Designing a nanobody against a Salmonella LuxR family regulator

The surface this nanobody covers belongs to a LuxR family transcriptional regulator from Salmonella enterica. It is a mostly helical patch with a short stretch of loop, mixing polar and acidic side chains with aromatic and other nonpolar ones.

Target sequence: MTDLPQTNQTSRSREIRQGSLIVTVRDTDMLTPLELEMVCYLLQGFSLSQIACLRHRSIKTVSIQKQQACRKLGCASTATLLLALLDNGIVTLRRAGDGNRA

Starting nanobody: QVQLVESGGGLVQAGGSLRLSCAASGSISSISIMGWYRQAPGKQRELVAAITIGGGTKYADSVKGRFTISRDNAKNTVYLQMNSLKPGDTAVYYCNLANIYDGDTTHYWGQGTQVTVSS

The predicted pose of the binder on its target:
Amino acid sequence: MTDLPQTNQTSRSREIRQGSLIVTVRDTDMLTPLELEMVCYLLQGFSLSQIACLRHRSIKTVSIQKQQACRKLGCASTATLLLALLDNGIVTLRRAGDGNRA
Amino acid sequence: QVQLVESGGGLVQAGGSLRLSCAASGSISSISIMGWYRQAPGKQRELVAAITIGGGTKYADSVKGRFTISRDNAKNTVYLQMNSLKPGDTAVYYCNLANIYDGDTTHYWGQGTQVTVSS
């Protein structure tokens, strides 16, 4: 049999656009893939009802997943989520277009 | 209660582009989700892209980087820009509005628009 798929491919990243800013969310061992997806939804301003709709899950289930992610990040609330992600190095910010020569 | 008017679609060669639009009218929740699903013959309907009034987006992995969803909130109209089209994108594309009130969700569907990508 081939080697087991290893989770050590953790350098994968996602980009989220917020006006002129590009928010890069990196894979991390701190969060499960579902928790990281939850973070990406929350950074984009999705409500728990909207996330539940898209995941085909109850709001209760989605709320527990959010609470688990916030606990692992050490953030007290969703309001401080971005700051916690920046502090942990999971998120970086850049201005759209700055990656190309001006 | 909610009406959806779709436009766009058609036949295009691989590598080409198409743009779909969908205008919604009626009683639309401030937390509604609009987007497109697609269904190819013999396959299950799958989400392609979704967008909220606040601009949050979700894409199927198979279309990330090639498709872009956008929304004009003043017109309650969403657009799907489909670039670098592949034959595997051939399907009927259905506009969807998920109207969310107090945790209740009602789904409205467009009539469907055929997109055909030839090799």

All structures and binding effects here are computed rather than measured, so they may be mistaken. Residues are numbered sequentially along each chain, without an antibody numbering scheme.

At the start, the binder's CDR1 sets I31 against target Q50, and I33 against target Q50, C53 and L54. In CDR2, T52 rests on target F46, T57 hydrogen-bonds to target Q44, and K58 forms a salt bridge with target E37 while lying against target Y41. In CDR3, I100 meets target S49 and Q50. Each trial makes substitutions in the incumbent, the best binder design so far.

Q: What does S32R in CDR1 do?

A: It is computed to be strongly unfavorable. Binder S32 only grazes target Q50, and with arginine there the nanobody cannot be placed reliably on the target. A long, charged side chain may be hard to accommodate in the loop as it stands.

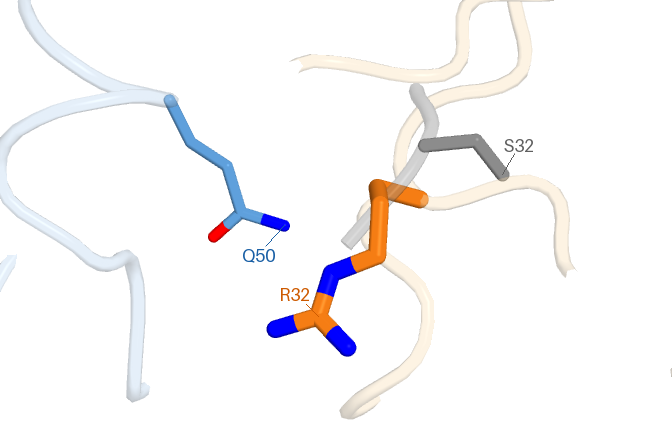
S32R is overlaid on the earlier pose near target Q50, with the old side chain gray, the new one orange and the target blue. Each close-up shows one of several predicted models, with close polar atoms joined by dashes; the text counts only contacts that most of the models share.

Q: How do I31E and S32R fare together in CDR1?

A: The pair is computed to be favorable, and both substitutions enter the incumbent. Binder E31 keeps the backbone hydrogen bond to target Q50 but gives up the isoleucine's packing, while R32 remains peripheral. Since S32R alone did badly, glutamate makes the difference when arginine is present. It may balance the neighboring charge, though the contacts do not explain the gain.

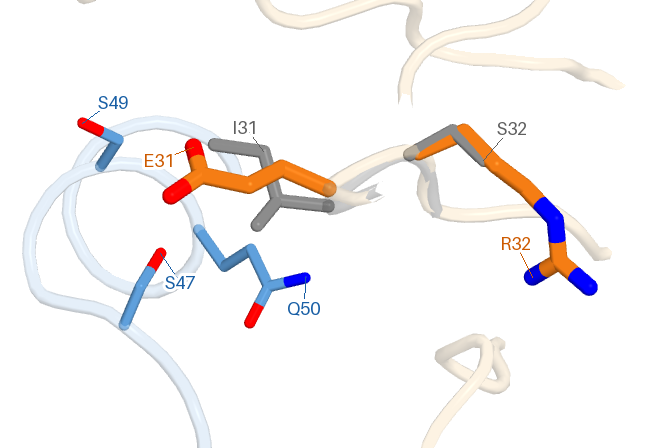
I31E and S32R appear near target S47, S49 and Q50, with the old binder overlaid on the new pose.

Q: What follows from A50P with G56D in CDR2?

A: This combination is computed to be very unfavorable, and no dependable complex emerges. Binder A50 lightly contacts target L54, and binder G56 skims target Q44 and F46. Adding proline and removing glycine both restrict the backbone, so either could be responsible.

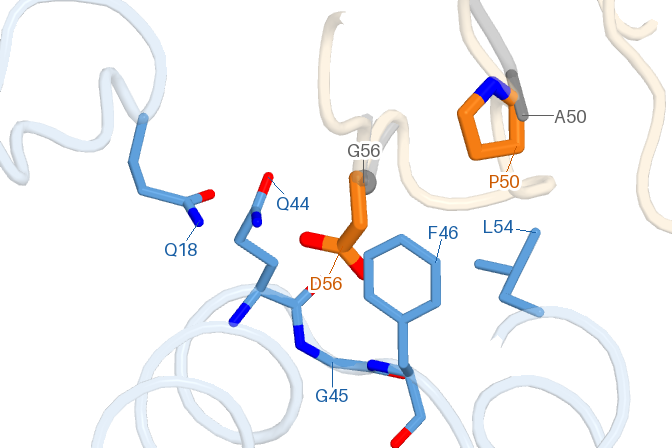
A50P and G56D are overlaid on the earlier pose near target Q44, F46 and L54.

Q: What about I33V in CDR1 with G56S in CDR2?

A: The computed effect is strongly unfavorable, leaving the binding mode uncertain. Valine shortens a side chain that spans target Q50, C53 and L54, while serine adds bulk beside target Q44 and F46. This trial alone cannot separate the two.

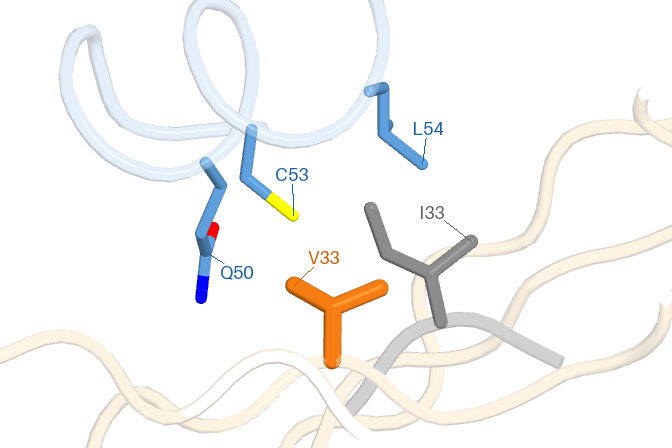
I33V is shown with target Q50, C53 and L54.

Q: How does I33T perform on its own?

A: It is computed to be highly unfavorable, with no trustworthy placement. Threonine is branched like isoleucine, but smaller and polar. The nonpolar surface of target C53 and L54 probably needs the fuller hydrocarbon cover of binder I33.

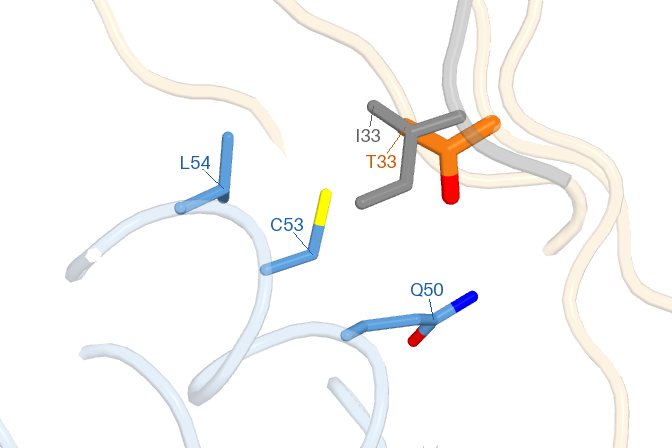
I33T is overlaid on the earlier pose beside target Q50, C53 and L54.

Q: How does G56S perform on its own?

A: The substitution is computed to be unfavorable. Binder S56 gains a hydrogen bond to the backbone of target Q44 and presses against target F46. However, binder T57 loses its backbone hydrogen bond to target Q44, and binder K58 loses its salt bridge to target E37. The loop seems to shift to make room. The setback is milder than with I33V included, suggesting that valine did harm of its own.

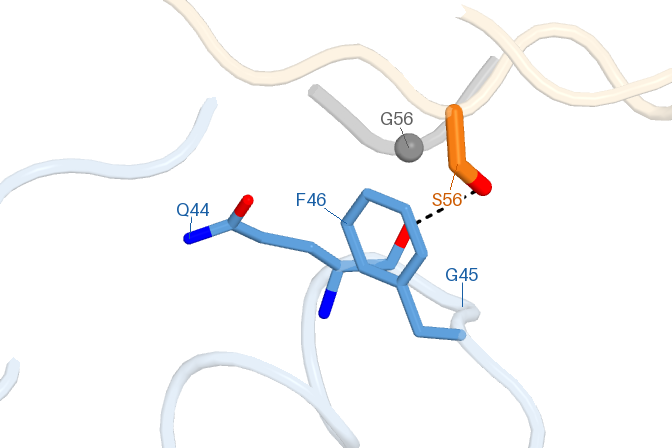
G56S is shown with target Q44, G45 and F46.

Q: What does E31Y do in CDR1?

A: Tyrosine is computed to be strongly unfavorable. The incumbent's E31 makes a backbone hydrogen bond to target Q50, whereas the variant finds no reliable position. A bulky ring may fit this polar edge poorly, or binder R32 may need an acidic neighbor.

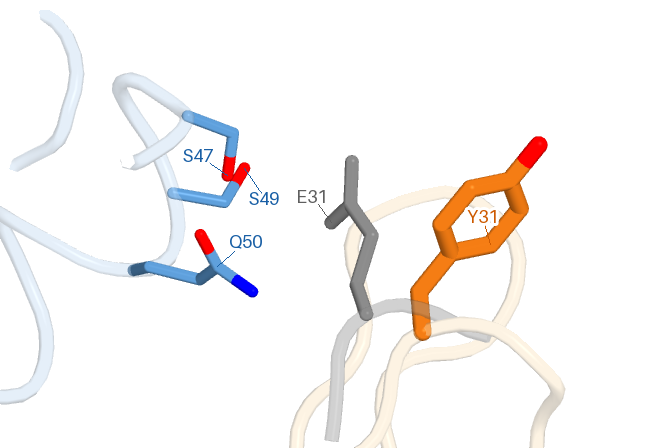
E31Y is overlaid on the earlier pose near target S47, S49 and Q50.

Q: What is the effect of R32M in CDR1 with G56D in CDR2?

A: Together they are computed to be very unfavorable, and the complex cannot be modelled with confidence. Methionine removes a charge at the fringe of target Q50, and aspartate adds one near target Q44 and F46. The G56S result casts suspicion on losing glycine, but neither substitution is isolated.

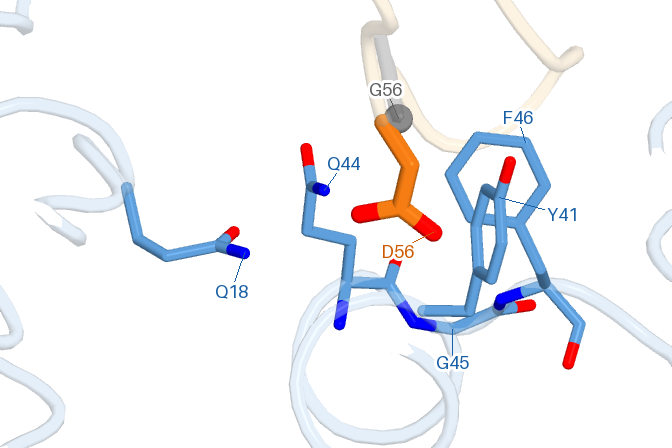
G56D is overlaid on the earlier pose near target Y41, Q44 and F46.

Q: How does I100A in CDR3 compare with the incumbent?

A: It is computed to be unfavorable by a wide margin. In the incumbent, I100 lies against target S49, Q50 and C53, whereas alanine scarcely reaches S49. Binder T105 now settles against target C53, but this apparently cannot replace the large nonpolar side chain.

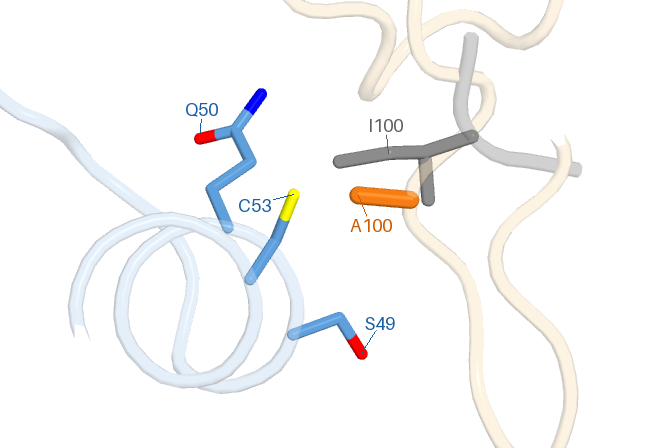
I100A is shown with target S49, Q50 and C53.

Q: What does T52V do in CDR2?

A: It is computed to be about neutral, so the incumbent keeps T52. Valine preserves the packing against target F46 and adds contact with target Q50. The two side chains are similar in shape, which suggests that fit against the aromatic ring matters more than the hydroxyl.

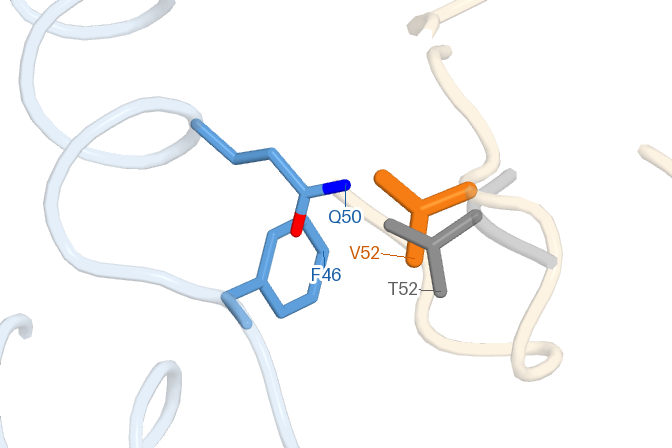
T52V is shown with target F46 and Q50.

Q: What happens with H107S in CDR3?

A: A large unfavorable effect is computed, with no reliable docking. Binder H107 only brushes target C53, so its contacts do not explain the loss. The ring may help support the shape of CDR3.

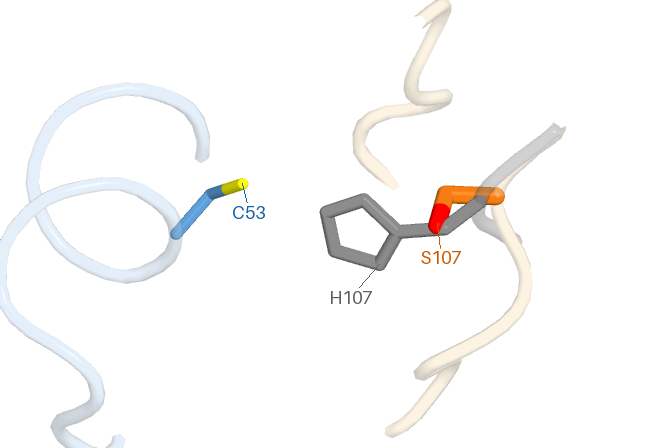
H107S is overlaid on the earlier pose near target C53.

Q: How do E31L in CDR1 and T52L in CDR2 fare?

A: The two leucines are computed to be strongly unfavorable, and the binder's placement becomes uncertain. One removes the acidic group near target Q50, and the other puts a longer side chain beside target F46. Lost charge, crowding or both could be the cause.

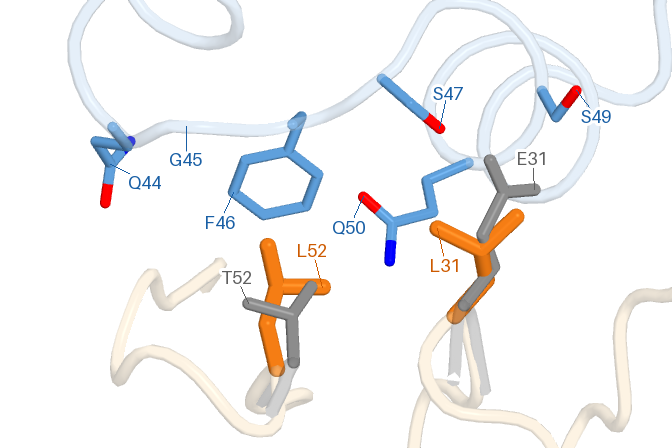
E31L and T52L are shown with target Q44, F46, S47 and Q50.

Q: What does T105V do in CDR3?

A: It is computed to be favorable, and V105 joins E31 and R32 in the incumbent. Threonine makes only glancing contact with target C53, while valine sits snugly against it. Exchanging a hydroxyl for a methyl keeps the shape and plausibly suits cysteine's fairly nonpolar side chain.

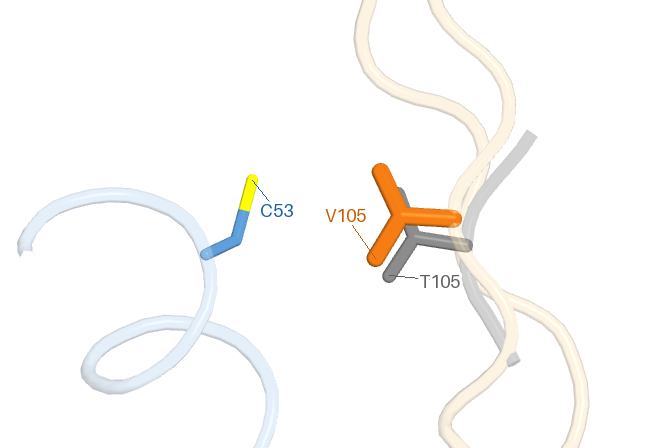
T105V is shown with target C53.

Q: What follows from E31Y in CDR1 with I100Y in CDR3?

A: This pair is computed to be highly unfavorable and yields no credible complex. In the current incumbent, E31 hydrogen-bonds to target S47 as well as Q50, and I100 rests on target S49 and Q50. E31Y was already damaging alone, so little can be concluded about I100Y.

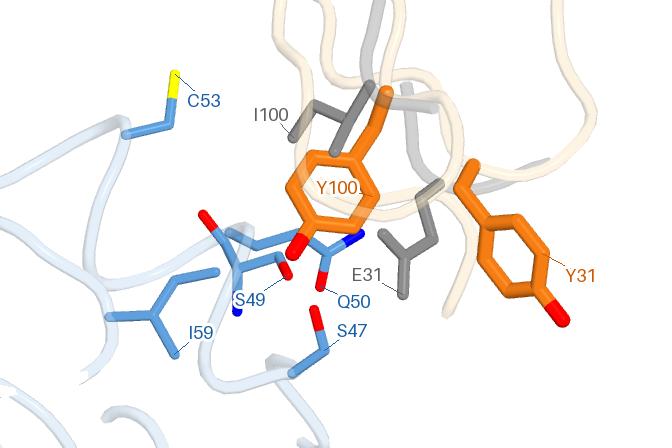
E31Y and I100Y are overlaid on the earlier pose near target S47, S49, Q50, C53 and I59.

Q: What is the effect of A50V with G56N in CDR2?

A: The result is computed to be unfavorable. Binder V50, like alanine, hardly reaches target L54. Binder N56 hydrogen-bonds to the backbone of target Q44 and lies against target G45 and F46, but binder T57 and K58 lose their bonds to target Q44 and E37. The resemblance to G56S points toward position 56, although valine may contribute.

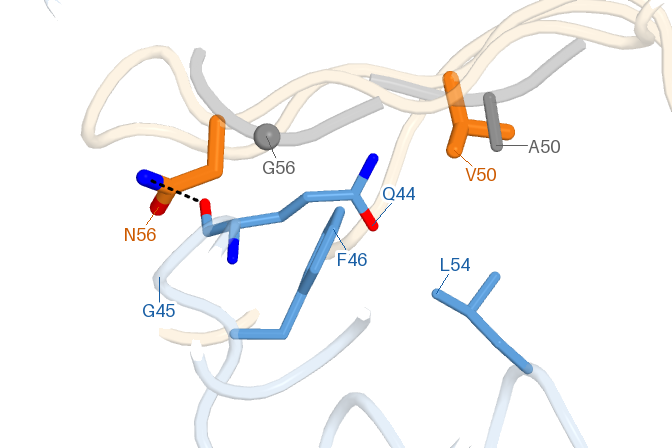
A50V and G56N are shown with target Q44, G45, F46 and L54.

Q: How do R32H in CDR1 and H107F in CDR3 perform?

A: They are computed to be unfavorable. Binder H32 stays as marginal to target Q50 as arginine was, binder F107 makes closer contact with target C53, and binder E31 gains packing against target Q50. These added contacts do not explain the decline, and either substitution could account for it.

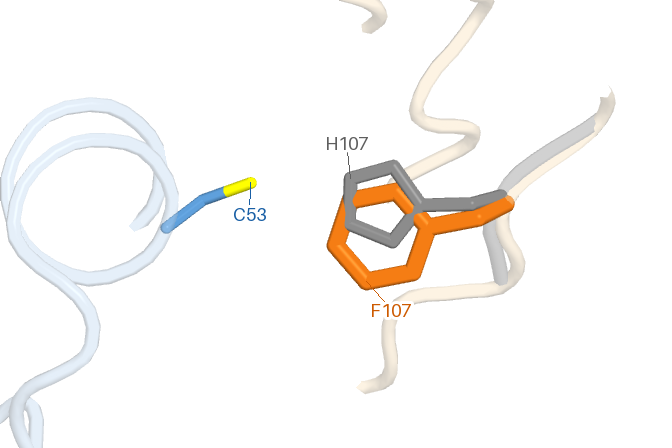
H107F is shown with target C53.

The best design overall carries I31E, S32R and T105V. It is computed to be far more favorable than the start, with moderate confidence in its predicted interface.

Final sequence: QVQLVESGGGLVQAGGSLRLSCAASGSISSERIMGWYRQAPGKQRELVAAITIGGGTKYADSVKGRFTISRDNAKNTVYLQMNSLKPGDTAVYYCNLANIYDGDVTHYWGQGTQVTVSS

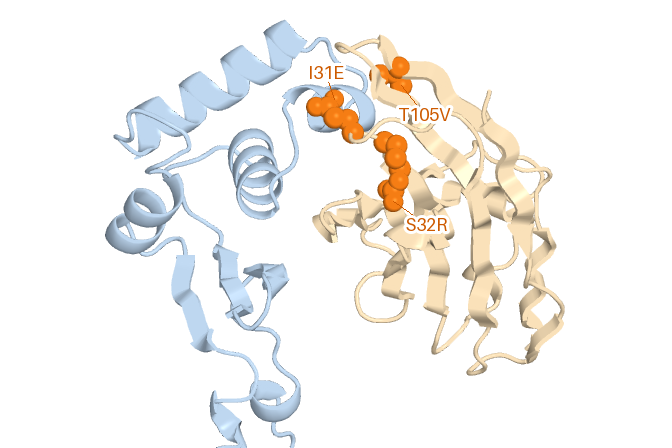
The whole final complex shows the target in pale blue and the binder in pale orange, with I31E, S32R and T105V as orange spheres.

Against this target, the predictions favor branched, nonpolar cover over the helix bearing target S49, Q50, C53 and L54, supplied by binder I33, I100 and V105. At the polar edge they favor binder E31, which hydrogen-bonds to target S47 and Q50, paired with R32. Beside target F46, a compact threonine or valine serves at binder position 52. Glycine at binder position 56 appears to let binder T57 and K58 keep their bonds to target Q44 and E37.

The predictions argue against shrinking binder I33, I100 or H107, placing a large nonpolar or aromatic residue at position 31 beside R32, or giving position 56 a side chain. A new local contact can come with a less favorable design overall, especially when established bonds nearby are lost.